# Nanobody recognition of a bacterial Hpt domain

The helical site on this bacterial Hpt domain-containing protein posed a problem of mixed chemistry. Hydrophobic and aromatic side chains lay among lysines, arginines and aspartates, so a nanobody had to cover nonpolar surface without leaving charges stranded away from water or a partner.

Target sequence: MLNQQTRRDPQPAISVQIDESLKDLIPGFLENRKKDVEKIRLALEQADFSVIQTLGHRMKGDGGGYGFDGIGEIGAALELAAARRDCESIHRQLAKLADYLDRIHITYVS

Starting nanobody: QVQLQESGGGLVQAGGSLRLSCAASGSISSDYDVGWYRQAPGKQREFVAISIGQNPLYAGSVKGRFTISRDNAKNTVYLQMNSLEPEDTAVYYCNVEDRFGNYWGQGTQVTVSA

Predicted starting complex, target first:
């Protein structure tokens, strides 16, 4: 029987439909979002909420703009949590971002 | 598309200072994240400093000793390194990220003698 702690149920892939014209740009976009996970972690260790707020603001705009609503929602939550210096919320959103990036499955549509 | 060239490395005694420069072939807008990484022999490349927009972030081992800055008129990023220690010996790489891209220079050697 599996241990509860290993069970963040890695639920079904998160389906994302992206305009085919962006196909060549999306891998770099997502790689930079993966680097943002580490930047936020380091900033939180240093209590640098300005960095977290900036990255959250960018994700809010860019996520929605390119069809990654999950990134956009996480970005908005990070921006607000950073403005309030809410470390617990930042930890939760950081975990959600890492999980989202691991679970997305992209279909390119015309 | 952006090409980066580092300069300013060299040999320096412990306690000394160096200023690294990174010249870009194209305009570096304020929307780009710019940074410095380093790689010591036998080790993986590691984070040193990054400017996220106007907000700098430093590795703990260099905080208080190193300062990242940029000069938009010269399209150049700098790393001022003070109170250098032998453990800072490495090849230092400039990095620029935009929304979709990730660009690296060829590196400049910094050697800190005891």
């Amino acid at each position: 029987m599996l241990n509860q702690q290993t069970r963040r149920d890695p639920q079904p892939a998160i389906s994302v439909q992206i305009d085919e014209s962006l196909k060549d740009l999306i891998p770099g976009f997502l790689e930079n979002r993966k680097k943002d996970v580490e930047k936020i972690r380091l900033a939180l260790e240093q209590a640098d909420f300005s960095v977290i707020q900036t990255l959250g603001h960018r994700m809010k705009g860019d996520g929605g703009g390119y069809g990654f609503d999950g990134i956009g929602e996480i970005g908005a939550a990070l921006e607000l949590a950073a403005a309030r210096r809410d470390c617990e919320s930042i930890h939760r959103q950081l975990a959600k971002l890492a999980d989202y990036l691991d679970r997305i499955h992209i279909t390119y549509v015309s | 598309q952006v090409q980066l060239q580092e300069s300013g490395g060299g040999l320096v005694q412990a306690g000394g200072s160096l200023r690294l420069s990174c010249a870009a072939s194209g305009s570096i807008s304020s929307d780009y994240d710019v940074g410095w990484y380093r790689q010591a022999p036998g080790k993986q490349r590691e984070f040193v400093a990054i400017s996220i927009g106007q907000n700098p972030l430093y590795a703990g081992s260099v905080k208080g000793r190193f300062t990242i800055s940029r000069d938009n008129a010269k399209n150049t990023v700098y790393l001022q390194m003070n109170s250098l220690e032998p453990e800072d010996t490495a090849v230092y790489y400039c990095n620029v990220e935009d929304r979709f891209g990730n660009y690296w220079g060829q590196g400049t050697q910094v050697t800190v003698s005891a």

All structures and outcomes were computed, the latter by comparing predicted interfaces, and none was measured. Each design was compared with the parent, the best design up to that point. Numbering runs sequentially along each chain and follows no antibody scheme; residues belong to the nanobody unless assigned to the target.

## 1. Positions 56 and 100

With leucine in place of Pro56 and tyrosine in place of Phe100, the design came out level in the prediction, and the parent stayed. Either residue at 56 only grazed target Asp48. In CDR3, the tyrosine kept phenylalanine's packing against target Leu25 and Tyr66 but lost that against target Phe29.

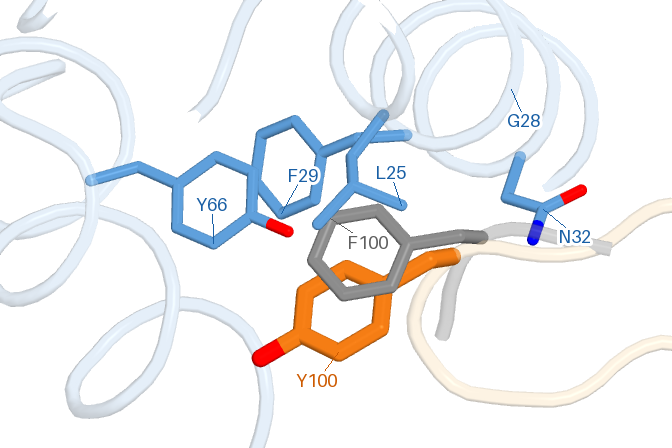
Tyrosine in place of Phe100 near target Leu25, Phe29 and Tyr66, with the old side chain gray, the new one orange and target residues blue. Only one of the repeated predictions is pictured each time, with dashes for its possible hydrogen bonds; only those that persist from model to model count as bonds in the text.

## 2. Positions 52, 57 and 99

Arginine in place of Ile52, tyrosine in place of Leu57 and lysine in place of Arg99 put the design far behind in the prediction, and it was discarded. No reliable bound structure emerged. Ile52 had rested against target Lys39, Val51 and Leu55, a plausibly hostile setting for a positive charge, but no mutation could be blamed individually.

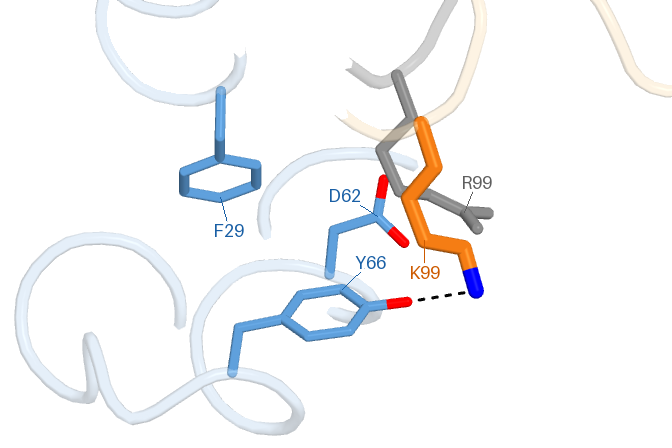
Lysine in place of Arg99, with target Phe29, Asp62 and Tyr66.

## 3. Position 99

Asparagine in place of Arg99 left predicted binding about the same and was not adopted. The arginine had packed against target Phe29, Asp62 and Tyr66, forming a salt bridge with the aspartate and a hydrogen bond with the tyrosine. Asparagine offered only a backbone hydrogen bond to target Asn32. Arginine's contacts may have barely repaid the cost of desolvating and immobilizing it.

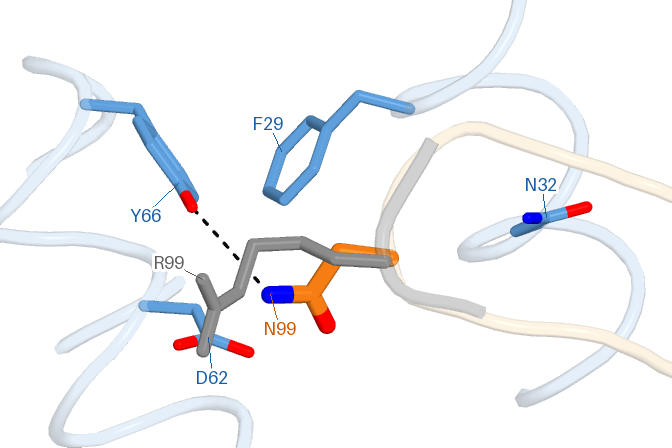
Asparagine in place of Arg99, with target Phe29, Asn32, Asp62 and Tyr66.

## 4. Positions 57 and 95

A design with alanine in place of Leu57 and histidine in place of Asn95 was expected to be a weaker binder and was dropped. Alanine no longer covered target Leu42 and Ala43. Histidine lost asparagine's faint contact with target Lys35, and Glu97 lost its salt bridge to that lysine. Either mutation could have been responsible.

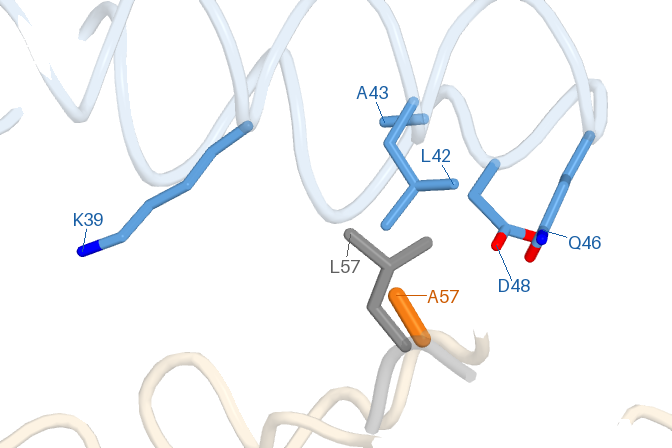
Alanine in place of Leu57, with target Lys39, Leu42 and Ala43.

## 5. Positions 53 and 99

Aspartate in place of Gly53, together with valine in place of Arg99, came out ahead in the prediction and gave a new parent. The aspartate brought negative charge to CDR2 near target Arg58, though it made only light contact. Valine gave up the salt bridge but still packed against target Phe29 and Asp62, and made a backbone hydrogen bond to target Arg33. Both mutations lowered the net charge facing a basic surface, a possible shared benefit.

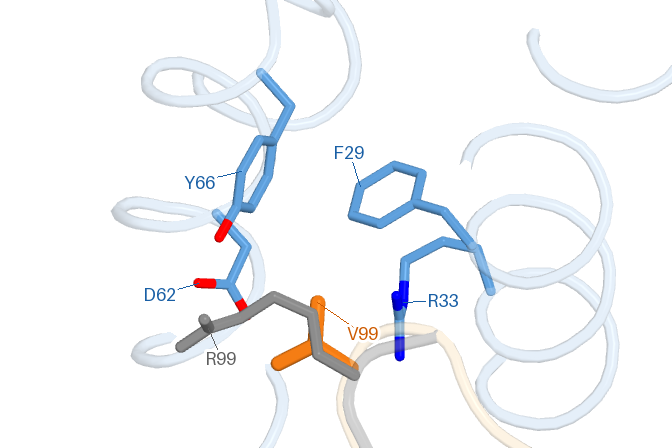
Valine in place of Arg99, with target Phe29, Arg33, Asp62 and Tyr66.

## 6. Position 58

The prediction was essentially unmoved by valine in place of Tyr58, so tyrosine stayed. The hydrogen bond to target Gln46 came from the backbone and survived, suggesting that the ring contributed little.

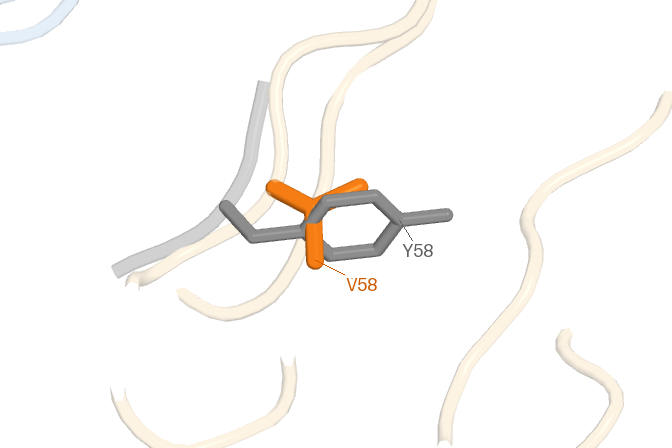
Valine in place of Tyr58, with no target residue near enough to draw.

## 7. Positions 33, 57 and 100

With threonine in place of Asp33 and tyrosine in place of both Leu57 and Phe100, the design was expected to be a far weaker binder and was abandoned. The complex could not be modelled with confidence. Threonine could not reproduce the CDR1 salt bridge to target Arg58, and tyrosine may have been too bulky at 57. Tyrosine at 100 had been tolerated in design 1, making it the least likely cause.

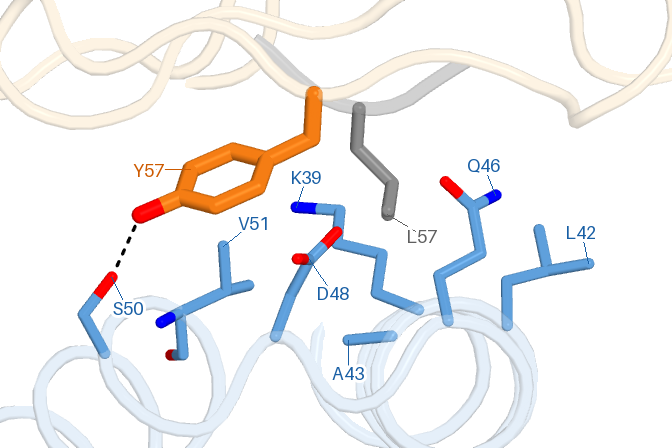
Tyrosine in place of Leu57, with target Lys39, Leu42, Ala43 and Gln46.

## 8. Position 101

Asparagine in place of Gly101 was expected to give a stronger binder, and this design became the parent. Both residues made the same backbone hydrogen bond to target Asn32, so the contacts did not explain the gain. Replacing a flexible glycine may have steadied CDR3.

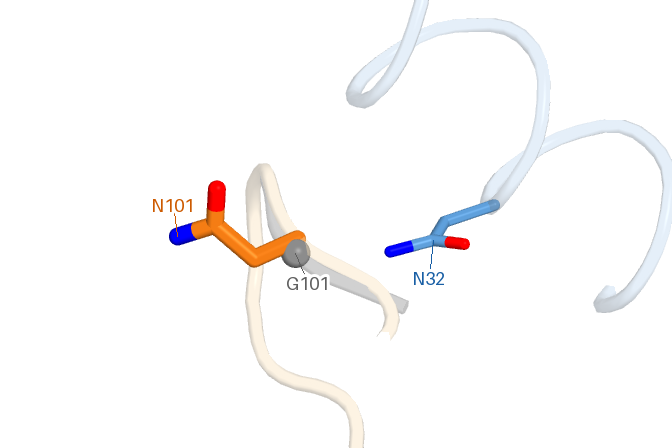
Asparagine in place of Gly101, with target Asn32.

## 9. Position 100

With arginine in place of Phe100, the design roughly tied with the parent in the prediction and was not kept. Arginine packed against the same target residues, Leu25, Phe29 and Tyr66, and added a hydrogen bond to the tyrosine. Its long aliphatic stem and flat guanidinium group apparently stood in for the ring.

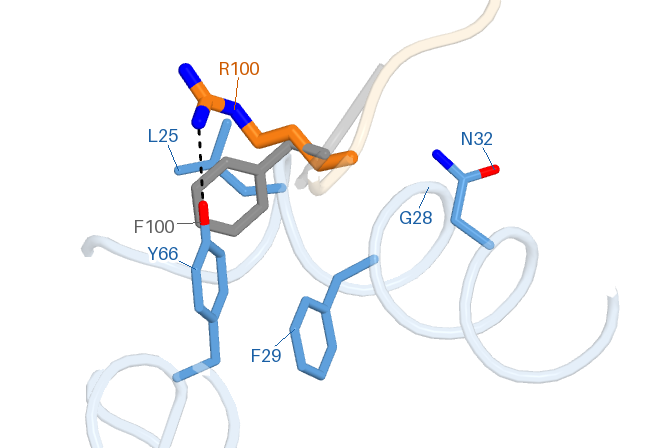
Arginine in place of Phe100, with target Leu25, Phe29 and Tyr66.

## 10. Positions 57, 59 and 99

Phenylalanine in place of Leu57, glycine in place of Ala59 and alanine in place of Val99 came out behind in the prediction, leaving the parent standing. The ring kept target Leu42 and Ala43 and reached Gln46, Asp48 and Val51, but left Lys39. Glycine lost a slight contact with target Leu42, while Ala99 no longer packed against target Phe29 and Asp62. Broader contact at 57 did not rescue the combination.

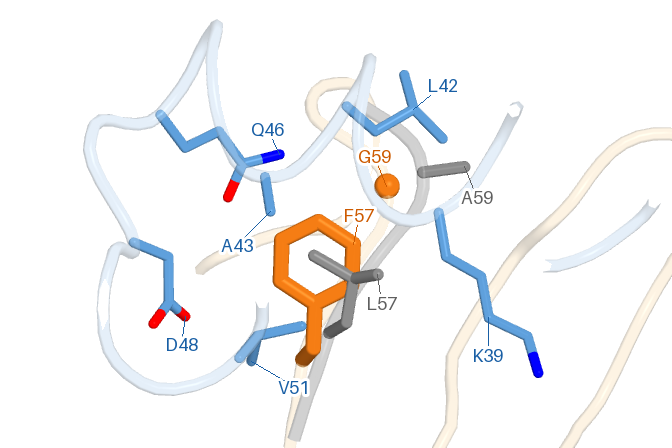
Phenylalanine in place of Leu57 and glycine in place of Ala59, with target Leu42, Ala43, Gln46 and Val51.

## 11. Positions 28, 55 and 56

The design with leucine in place of both Ile28 and Asn55, and alanine in place of Pro56, came out ahead in the prediction and took over as parent. Residue 55 traded a hydrogen bond to target Ser50 for packing against target Ser50 and Val51, and Asp53 now formed a salt bridge with target Arg58. Ala56 only brushed the target, and residue 28 made no lasting contact. The new packing and ion pair were plausible sources of the gain, though no mutation was tested alone.

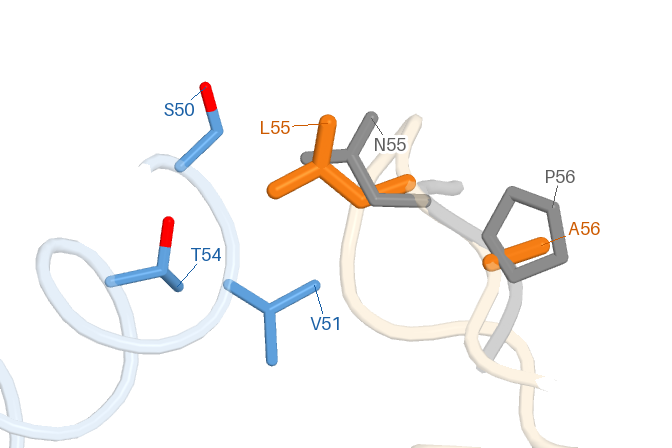
Leucine in place of Asn55 and alanine in place of Pro56, with target Ser50, Val51 and Thr54.

## 12. Position 29

Alanine in place of Ser29 made no appreciable difference to the prediction and was left out. Neither residue at this CDR1 position engaged the target steadily.

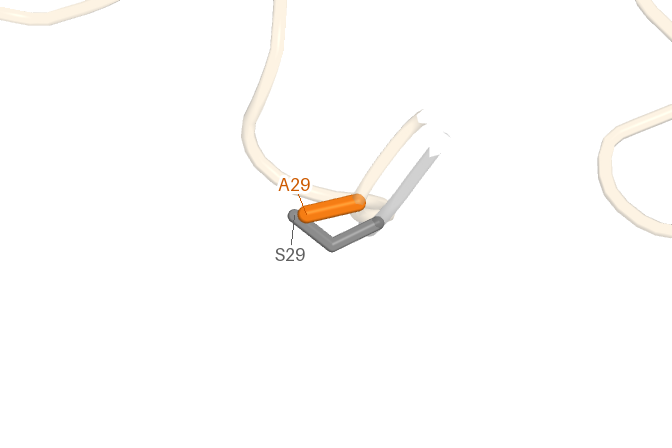
Alanine in place of Ser29, with no target residue within drawing distance.

## 13. Positions 29, 31 and 54

Alanine in place of Ser29, asparagine in place of Asp31 and aspartate in place of Gln54 together gave a design expected to bind about as well as the parent, which was retained. None of these positions held a stable contact before or after, which probably explained why moving a charge mattered so little.

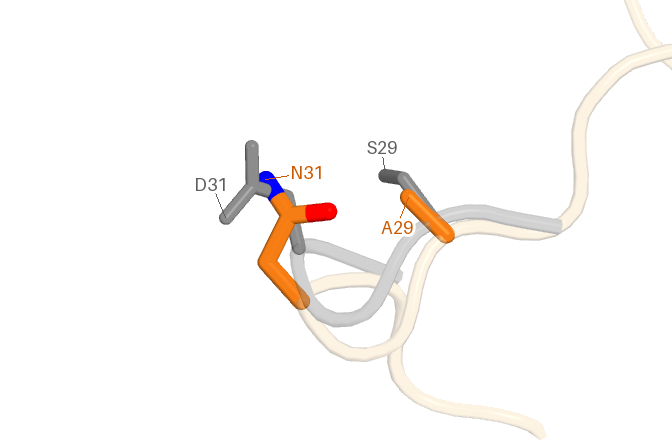
Alanine in place of Ser29 and asparagine in place of Asp31, with no target residue close enough to show.

## 14. Position 57

Alanine in place of Leu57, this time alone, was expected to make a weaker binder and was rejected. Packing against target Lys39, Leu42 and Ala43 disappeared, as did the hydrogen bonds from Tyr58 and framework Lys63 to target Gln46. New contacts, including a salt bridge from Lys63 to target Asp48, did not compensate. The leucine seemed both to cover nonpolar surface and to position its neighbors.

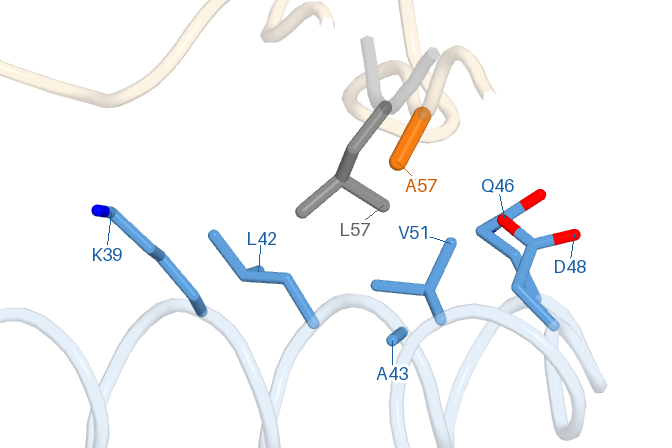
Alanine in place of Leu57, with target Lys39, Leu42, Ala43 and Gln46.

## 15. Positions 55, 99 and 102

With valine in place of Leu55, arginine in place of Val99 and threonine in place of Asn102, the design fell behind in the prediction and was set aside. Val55 kept contact with target Val51 but lost Ser50. Arg99 recovered its salt bridge to target Asp62 but lay close to target Arg33 and Arg58. Thr102 preserved the hydrogen bonds to target Asn32 and Lys35, so repulsion and reduced packing were the likelier costs.

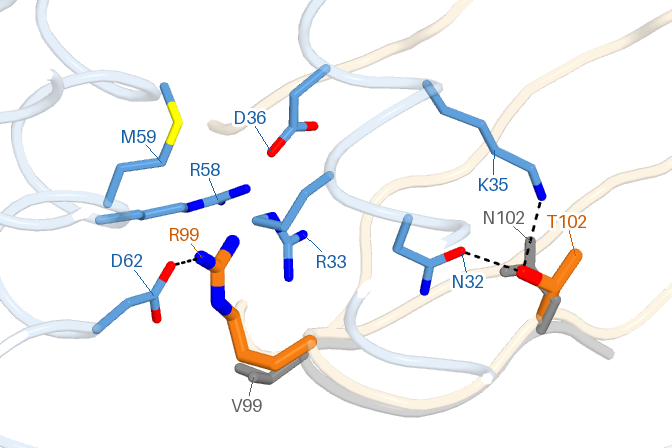
Arginine in place of Val99 and threonine in place of Asn102, with target Asn32, Arg33, Lys35, Arg58 and Asp62.

## 16. Position 58

Leucine in place of Tyr58 came out even in the prediction and was not carried forward. As with valine, the backbone hydrogen bond to target Gln46 persisted without the ring.

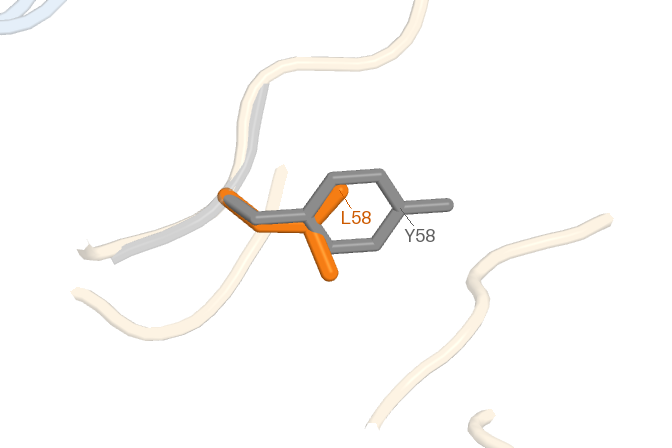
Leucine in place of Tyr58, with no target residue near enough to appear.

## What the target asked of a binder

The best was design 11, which carried Leu28, Asp53, Leu55, Ala56, Val99 and Asn101. It came out far ahead of the starting nanobody in the prediction, with a confidently modelled interface.

Final nanobody: QVQLQESGGGLVQAGGSLRLSCAASGSLSSDYDVGWYRQAPGKQREFVAISIDQLALYAGSVKGRFTISRDNAKNTVYLQMNSLEPEDTAVYYCNVEDVFNNYWGQGTQVTVSA

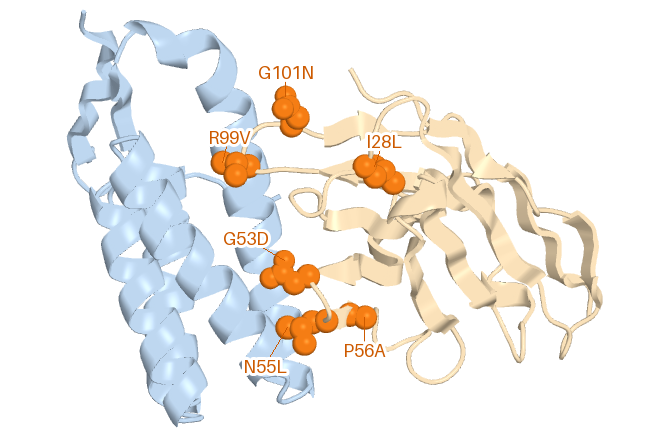
The final complex, with the target pale blue, the nanobody pale orange and side chains that differ from the start as orange spheres.

The predictions favored aliphatic packing from CDR2. The best-supported case was Leu57 against target Lys39, Leu42 and Ala43, accompanied by Leu55 against target Ser50 and Val51, and Ile52 against target Leu55. Acidic side chains matched the basic residues: Asp33 and Asp53 paired with target Arg58, and Glu97 with target Lys35 and Lys39.

In CDR3, the favored design placed a compact valine at 99 and a large side chain at 100, where phenylalanine and arginine served about equally over target Leu25, Phe29 and Tyr66. Asparagine was preferred to glycine at 101, within a stretch that hydrogen-bonded to target Asn32. Position 58 worked through its backbone and tolerated substitution, as did the noncontacting positions 29, 31 and 54.

The clearest thing to avoid was shrinking Leu57 to alanine. The predictions also cautioned against aromatic rings at 57, arginine at 52, losing Asp33, and restoring arginine at 99, although each was tested only alongside other mutations.